A surface made largely of β-strands poses a mixed chemical problem: a binder must cover its nonpolar side chains while finding partners for the backbone groups it buries. The site considered here, on the actinomycete sporulation protein SsgA, presented leucines, valines and aromatic rings among serines and short loops, and the binder was a nanobody (VHH). None of these nanobodies was made or assayed; all structures and outcomes were computed.

Target sequence: MESIRTAERELPVRLVLSFAASVSVPMRLHYAAHDPYAVRATFSPLGRQGTVEWVFSREVLAEGMTAHAGHGDIRVWPGVGAARDVLYIALSSPAGSALIEASLQDVRLFLDESQSVVPLGGESRQFDLDTEVAHLLAGG

Starting nanobody: QLQLVESGGGLVQAGGSLRLSCTASGSTTSMGWFRQGPGKEREFVAYIATLFGDTLYADSVKGRFTISRDNAKNTLYLQMNSLKSEDTAVYYCAALFNNLDLSTVWGKGTRVTVSS

Folding the sequences together gives this model.
């Protein structure tokens, strides 16, 4: 029952270094009903210890599957032509930026799993129900 | 326009060390080093991802060269240890431009000569 409240998928992504060079970095996507608007991406760079964590709007990630979505720190868009199976994710911070290529199909599978947890568009109702139940169980 | 300025090249004896520097005038996605030896094609040496810090090295330099970056100074370094005559080359700084057009910007190069 507890696994129904979360979705998680680990997939390799390519971190673009140049037009001719990329490195594979594991990315873990995590979604939970108690934070229904957000997707957590955890990157595990192979050449160093530790992880890098980013939080995406689930809606931005979903919109990015079919059109250019997001702004500023996080942008998501699908590839075209020869890259039609690729989802691009661009990350920005004061320390630098990254361009990530992910399998469009793998991200789609994750988003589908997340919708089994809480449907897109149903976040406020699920969140409100979970909050009310949590308050009752905790005794207020 | 992104600009790259290299420094640190010179003459060094085999077994010695040098540190190359490259300062970028703007934000980058990745930075790296290439080299071109006498009569050879330009070859990859090392890259570093600016955000994640992941590195990639050519097999010929693994364990001897270390790429690093000072984010505050927007400066890329290449620490070259245990230098060999085969490392003699013009070393070029390269960066992937941050405007997502994926173009590569090259520096003018700095010469490293390793004497026997």
């Amino acid at each position: 029952m507890e696994s129904i409240r979360t979705a998680e998928r680990e997939l390799p992504v390519r971190l673009v270094l140049s037009f001719a060079a990329s490195v594979s970095v594991p990315m873990r996507l995590h979604y939970a009903a108690h934070d229904p608007y957000a997707v957590r991406a955890t990157f595990s760079p192979l050449g160093r210890q530790g992880t890098v964590e980013w939080v995406f709007s689930r809606e931005v990630l979903a919109e990015g599957m079919t059109a250019h979505a997001g702004h500023g720190d996080i942008r998501v868009w699908p590839g075209v032509g020869a890259a039609r199976d690729v989802l691009y994710i661009a990350l920005s911070s004061p320390a630098g930026s990254a361009l990530i290529e992910a399998s469009l199909q793998d991200v789609r599978l994750f988003l589908d799993e997340s919708q089994s947890v809480v449907p897109l568009g149903g976040e406020s109702r699920q969140f409100d129900l979970d909050t009310e139940v949590a308050h009752l169980l905790a005794g207020g | 326009q992104l600009q790259l300025v290299e420094s640190g090249g010179g003459l060094v004896q085999a077994g010695g060390s040098l540190r190359l520097s490259c300062t970028a005038s703007g934000s980058t996605t990745s930075m790296g080093w290439f080299r071109q030896g006498p009569g050879k094609e330009r070859e990859f040496v090392a890259y570093i991802a600016t955000l994640f810090g992941d590195t990639l090295y050519a097999d010929s330099v693994k364990g001897r060269f270390t790429i690093s970056r000072d984010n505050a100074k927007n400066t890329l370094y290449l620490q070259m240890n245990s230098l060999k005559s085969e490392d003699t080359a013009v070393y070029y700084c390269a960066a992937l431009f941050n405007n997502l057009d994926l173009s590569t910007v090259w520096g003018k190069g700095t010469r490293v000569t390793v004497s026997s």

Residues were numbered sequentially along each chain, without an antibody numbering scheme. Each variant was built on, and compared with, the best design up to that point, termed the baseline.

## Variant 1: D54N/L96Y

For the D54N/L96Y variant, predicted binding improved greatly. Binder Asp54 had touched target Pro45 and hydrogen-bonded to the Leu46 backbone; Asn54 bonded to the Pro45 backbone instead and also reached Leu15 and Val23. Binder Tyr96 retained only Ser18 of the leucine's target partners, Val16, Leu17 and Ser18, and binder Leu102 left target Leu99. Removing a charge beside nonpolar residues may have helped, although neither mutation was isolated. Both were carried forward.

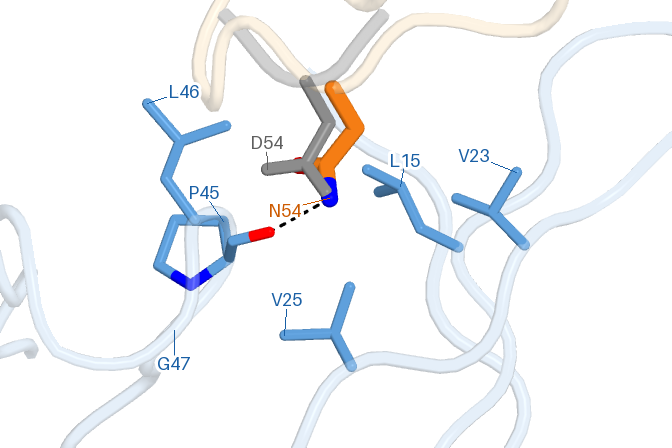
D54N near target Leu15, Val23, Pro45 and Leu46, with the old side chain gray, the new one orange and target residues blue. These views use one predicted model apiece and draw its polar contacts as dashes; the discussion ignores those that don't recur across predictions.

## Variant 2: L51H/F52I

The interface after L51H/F52I was predicted to be far less stable. Binder Leu51 had lain along target Ala95 to Ala98, and binder Phe52 had sat among target Leu15, Phe43, Pro45, Val52 and Ile100. The variant could not be placed reliably. Histidine added polarity and isoleucine plausibly underfilled the hydrophobic cluster, so either could have been responsible.

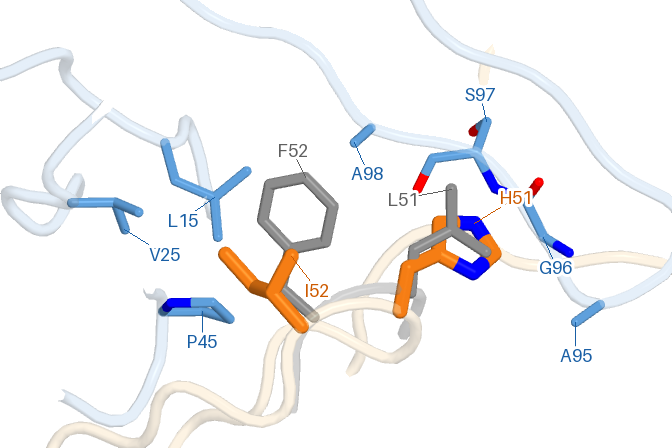
L51H/F52I overlaid on the baseline pose, near target Leu15, Pro45 and Ala95 to Ala98.

## Variant 3: T29S/F52I

With T29S/F52I, computed binding worsened sharply. Binder Thr29 had hydrogen-bonded to target Ser97 and rested against Ala98. Serine preserved the hydroxyl but lacked the methyl group, while position 52 again lost its ring. No dependable binding geometry emerged, so reduced packing remained an inference.

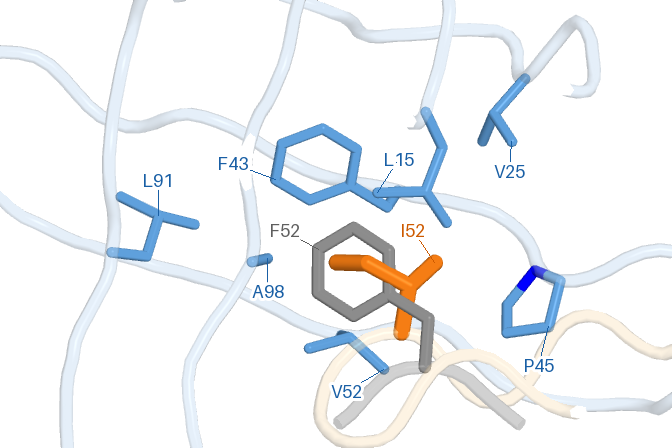
F52I among target Leu15, Phe43, Pro45 and Val52.

## Variant 4: T29Q/F52I

T29Q/F52I was, by prediction, a large setback. Glutamine put a longer, more flexible side chain where binder Thr29 had met target Ser97, and the complex was poorly defined. F52I had now fared badly alongside three different mutations, which implicated the loss of the aromatic ring without proving it.

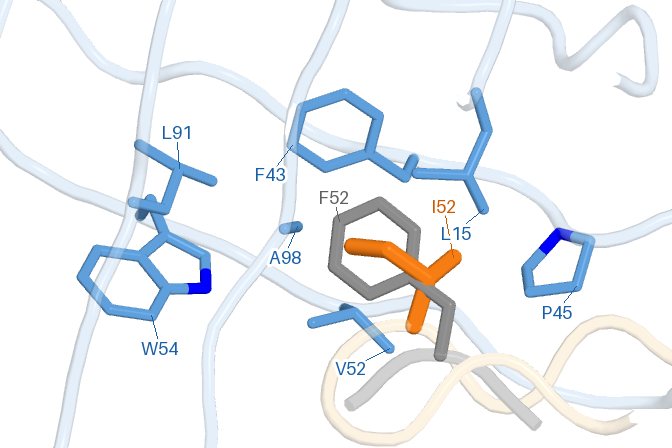
F52I beside target Phe43, Val52, Trp54 and Leu91.

## Variant 5: N54F/L56Y

Relative to the baseline, N54F/L56Y greatly weakened the modelled association. Phenylalanine could not reproduce a side-chain hydrogen bond to the target Pro45 backbone, and tyrosine enlarged binder Leu56, which had touched target Leu17. The two rings may have crowded the interface, but their placement was too uncertain to tell.

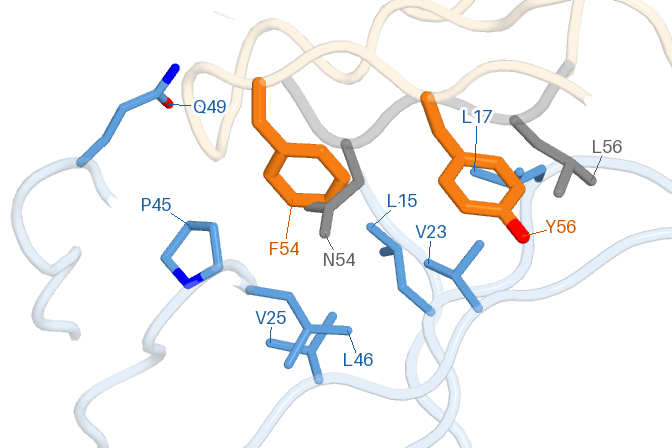
N54F/L56Y near target Leu15, Leu17, Val23 and Pro45.

## Variant 6: T50S/L56F

For the T50S/L56F variant, predicted binding deteriorated severely. Binder Thr50 had only grazed target Ala95 and Gly96, whereas binder Leu56 had packed against target Leu17. No trustworthy pose was obtained. A second poor result with a ring at position 56 suggested limited room, though Thr50 might also have supported its own loop.

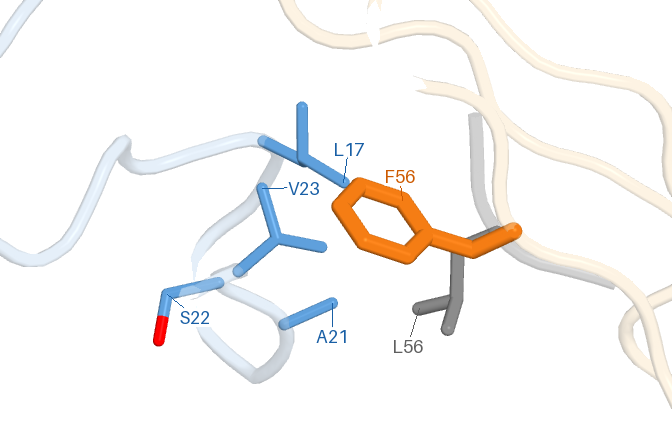
L56F overlaid on the baseline pose, near target Leu17, Ala21 and Val23.

## Variant 7: S30G/L100I

The modelled interface after S30G/L100I was much less stable. Binder Ser30 had contacted target Leu17 and hydrogen-bonded to its backbone; glycine made no persistent contact. Binder Ile100 still met target Trp77, as leucine had, but binder Tyr47 lost its hold on target Ser18 and Ala21. The missing serine hydroxyl seemed the likelier cause.

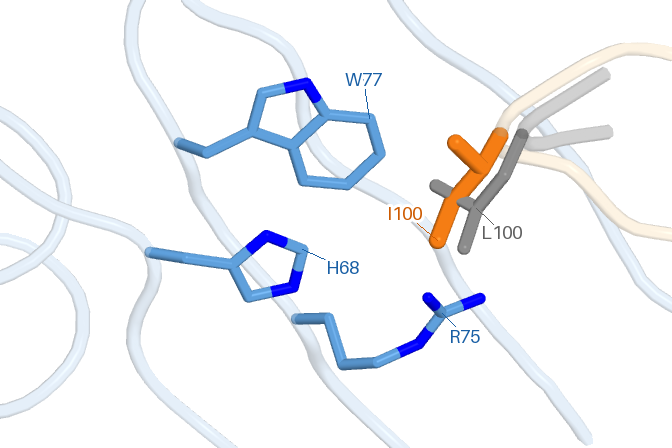
L100I beside target His68, Arg75 and Trp77.

## Variant 8: T28Y/S30F

With T28Y/S30F, expected binding became far worse. Binder Thr28 had bonded to target Ser97 backbone to backbone, an interaction that tyrosine could in principle preserve. Phenylalanine, however, replaced the small polar Ser30 next to the target Leu17 backbone with a bulky ring. That mismatch may explain why the variant found no well-defined orientation.

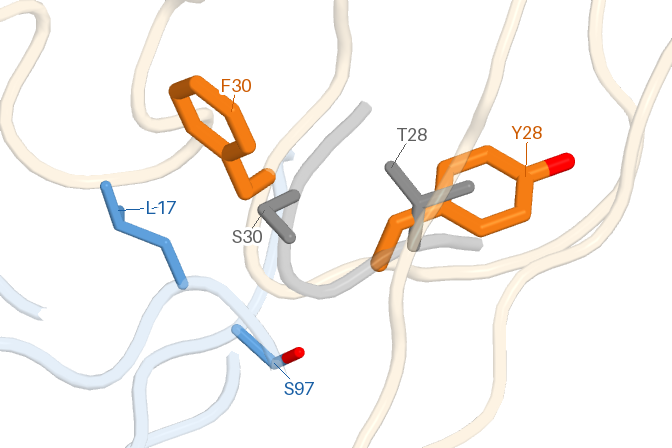
T28Y/S30F with target Leu17 and Ser97.

## Variant 9: I48W/L51Q

I48W/L51Q was computed to be a major step backward. Binder Ile48 had scarcely reached target Leu17, so tryptophan may have disturbed the nanobody's own packing. Glutamine put an amide where binder Leu51 had covered target Ala95 to Ala98. Without a reliable model of the complex, neither explanation could be preferred.

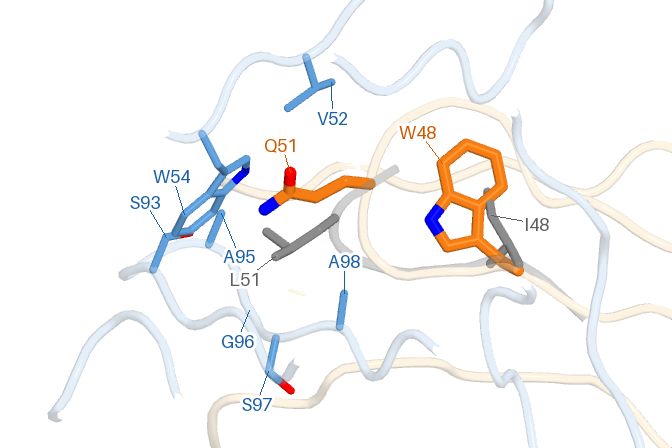
I48W/L51Q overlaid on the baseline pose, with target Trp54 and Ala95 to Ala98.

## Variant 10: A49F/L51H

Compared with the baseline, A49F/L51H markedly weakened the predicted association, leaving no credible pose. The methyl group of binder Ala49 had already reached target Leu15, so a phenyl ring may not have fitted. Position 51 again received a polar residue, consistent with a preference for leucine there.

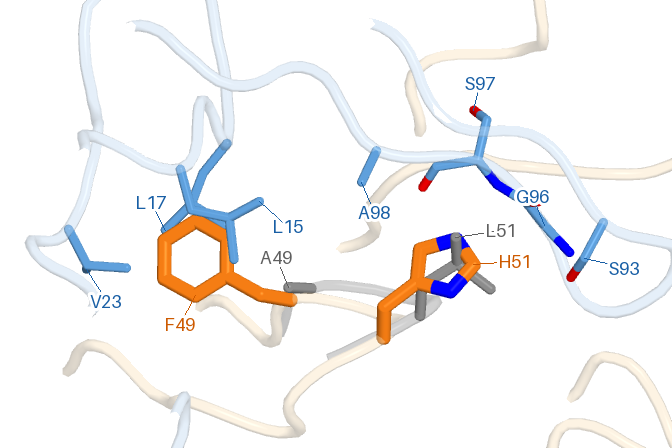
A49F/L51H overlaid on the baseline pose, near target Leu15, Leu17, Gly96 and Ser97.

## Variant 11: T29S/N54F

For the T29S/N54F variant, computed binding fell steeply, and the nanobody's position was unresolved. Binder Thr29 lost its methyl group near target Ala98, and binder Asn54 lost its amide near target Pro45. Each mutation had already appeared in an unfavorable pair, so their contributions could not be separated.

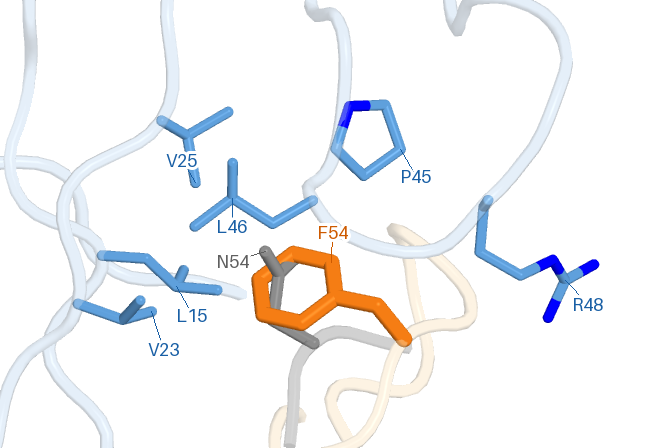
N54F near target Leu15, Val23, Pro45 and Leu46.

## Variant 12: N54S/N99P

The interface after N54S/N99P was predicted to be more stable. Binder Asn99 had touched only target Leu99, whereas Pro99 also met Ala90 and Ser97, and binder Leu102 regained target Leu99. Ser54 gave up the hydrogen bond to target Pro45 and merely brushed that patch, while binder Tyr47 lost its bond to target Ser18 and its contact with Ala21. Broader packing and a stiffer loop around the proline may have outweighed these losses. Both mutations entered the baseline.

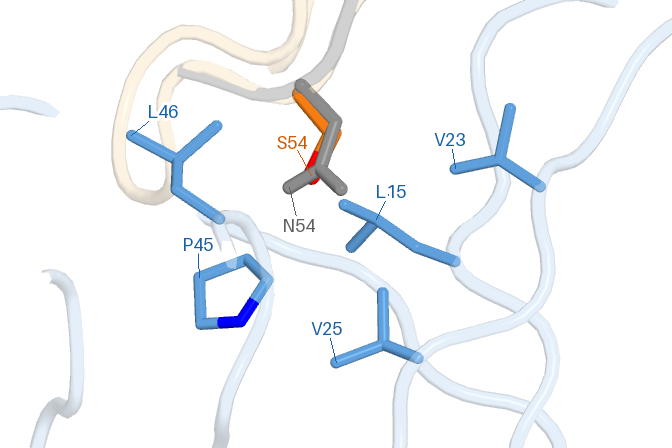
N54S near target Leu15, Val23, Val25 and Pro45.

## Variant 13: Y47N/I48L

With Y47N/I48L, modelled binding improved. Binder Tyr47 had leaned on target Leu17 and Ser18; Asn47 kept the former contact and hydrogen-bonded to the latter. Leu48, like isoleucine, hardly engaged the target. Binder Phe34 and Phe44 gained target Ala20 and Ala21, respectively, and binder Leu51 exchanged target Ala95 for Trp54. The smaller residue at 47 perhaps let the framework settle closer. Both mutations were retained.

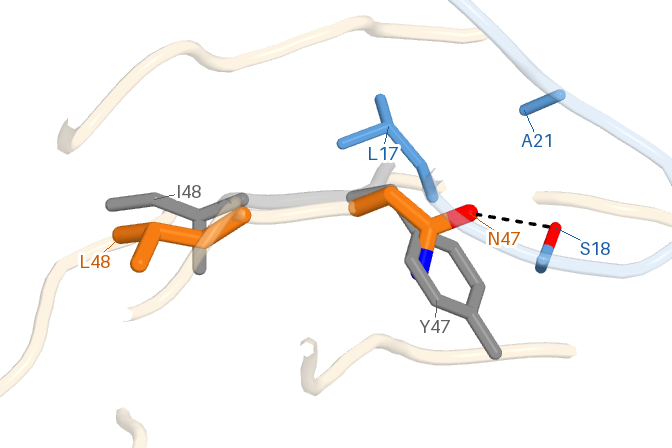
Y47N/I48L beside target Leu17, Ser18 and Ala21.

## Variant 14: N47K/A49Y

N47K/A49Y was a severe predicted setback. Lysine put a long, charged side chain where binder Asn47 had met target Leu17 and Ser18, and tyrosine replaced the compact Ala49 against target Leu15. No convincing complex was obtained. As with A49F, crowding at position 49 was a reasonable but unconfirmed explanation.

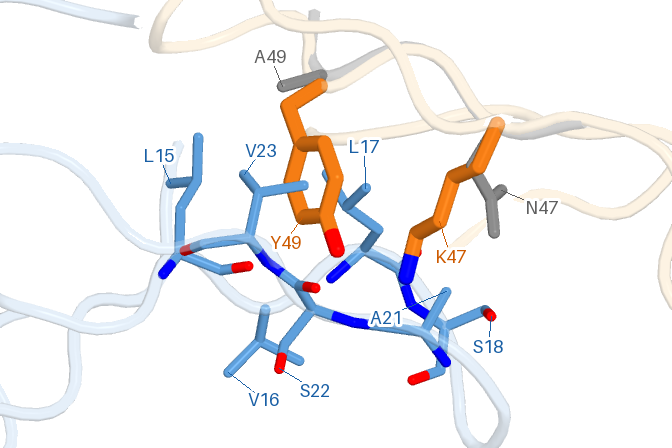
N47K/A49Y overlaid on the baseline pose, near target Leu15, Leu17 and Ser18.

## Variant 15: T29S/P99R

Relative to the baseline, T29S/P99R greatly weakened the computed association. Binder Ser29 bonded to target Ser97 through its backbone and lacked threonine's contact with Ala98. Binder Arg99 kept target Leu99 but traded Ala90 and Ser97 for Val16. Binder Phe34 and Phe44 also lost target Phe19, Ala20 and Ala21, suggesting a shift that extended beyond the mutated loops.

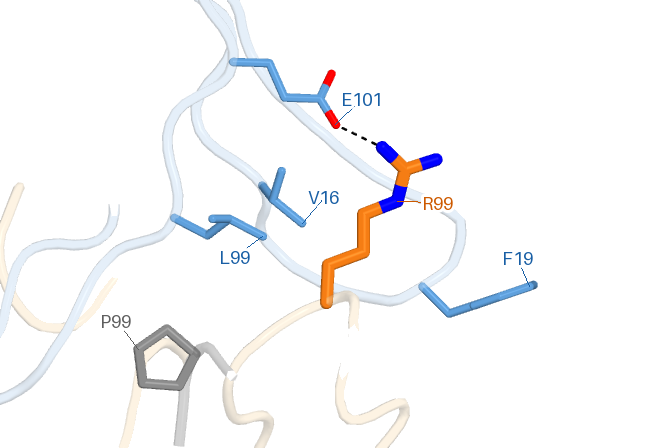
P99R near target Val16, Phe19, Leu99 and Glu101, with the baseline nanobody overlaid on the variant's pose.

## Variant 16: S27G/Y96F

For the S27G/Y96F variant, predicted binding deteriorated sharply. Binder Tyr96 had packed against target Leu17 and Ser18 and hydrogen-bonded to the Phe19 backbone; phenylalanine touched Ser18 and Phe19 without that bond. Gly27 lost serine's marginal contact with target Ser93 to Gly96. Binder Thr29 and Phe34 shed packing, although Leu51, Pro99 and Leu100 gained some. Either the missing tyrosine hydroxyl or a looser loop at glycine could have accounted for the result.

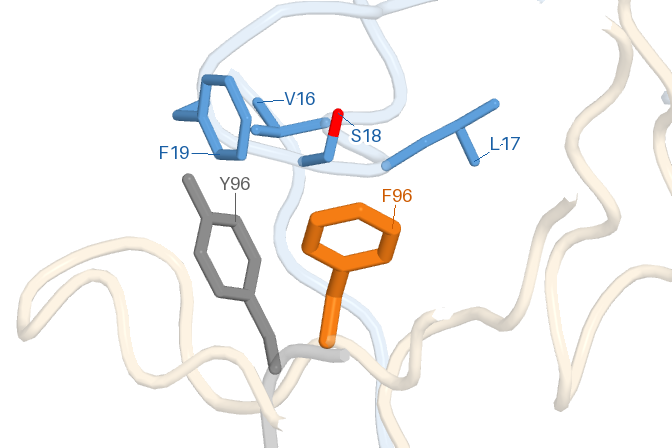
Y96F beside target Val16, Leu17, Ser18 and Phe19.

## Variant 17: S54L/P99Y

The interface after S54L/P99Y was modelled as far less stable. Binder Leu54 packed against target Val23, Pro45 and Leu46, where serine had made little contact. Binder Tyr99 lost target Ser97 but kept Ala90 and Leu99 and hydrogen-bonded to Arg75. Further contacts formed elsewhere, so local gains were a poor guide. As with T29S/P99R, binder Phe34 and Phe44 lost target Phe19 to Ala21, possibly because larger side chains changed how the nanobody sat.

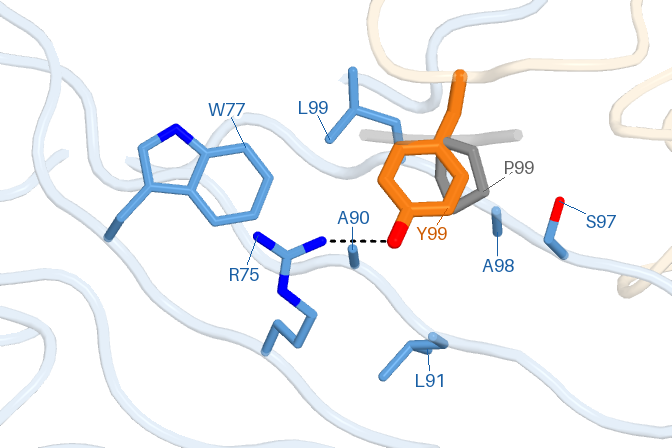
P99Y near target Arg75, Trp77, Ala90 and Leu99.

## The resulting design

The best design overall was variant 13, which differed from the start by Y47N/I48L/D54S/L96Y/N99P. Its interface was modelled with confidence, and its predicted binding was far better than that of the starting nanobody.

Final sequence: QLQLVESGGGLVQAGGSLRLSCTASGSTTSMGWFRQGPGKEREFVANLATLFGSTLYADSVKGRFTISRDNAKNTLYLQMNSLKSEDTAVYYCAAYFNPLDLSTVWGKGTRVTVSS

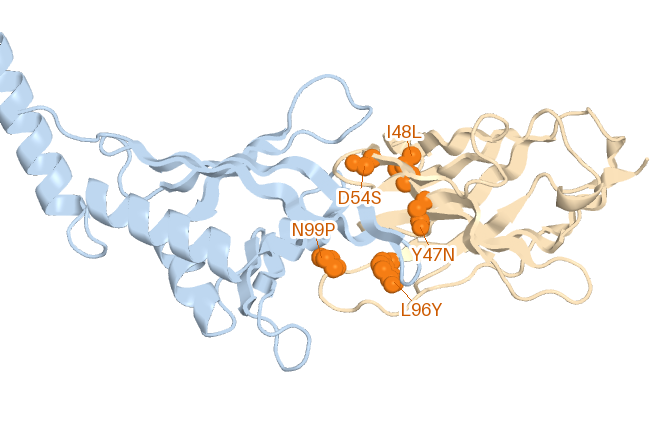
The final complex, with the target pale blue, the nanobody pale orange and side chains that differ from the start as orange spheres.

Because mutations came in pairs, preferences at single positions remained inferences. The predictions favored a hydrophobic center: aromatic binder Phe52 in the cluster around target Leu15, Phe43 and Ile100, flanked by aliphatic Leu51 and Leu56 and a small Ala49. Along target Leu17 to Phe19, they favored hydrogen-bonding side chains, namely binder Ser30, Asn47 and Tyr96, with the rings of Phe34 and Phe44 covering target Ser18 to Ala21. Target Ser97 was held by the binder's Thr28 backbone, Thr29 and compact Pro99, while binder Leu100 and Leu102 covered target Trp77 and Leu99.

On the binder, the predictions argued against rings at 49 and 56, polar replacements at 51, isoleucine at 52, large nonpolar residues at 54, long or bulky residues at 99, replacement of Thr29, and removal of the hydroxyls at 30 and 96. They also disfavored variants that gained contacts while giving up packing on target Phe19 to Ala21.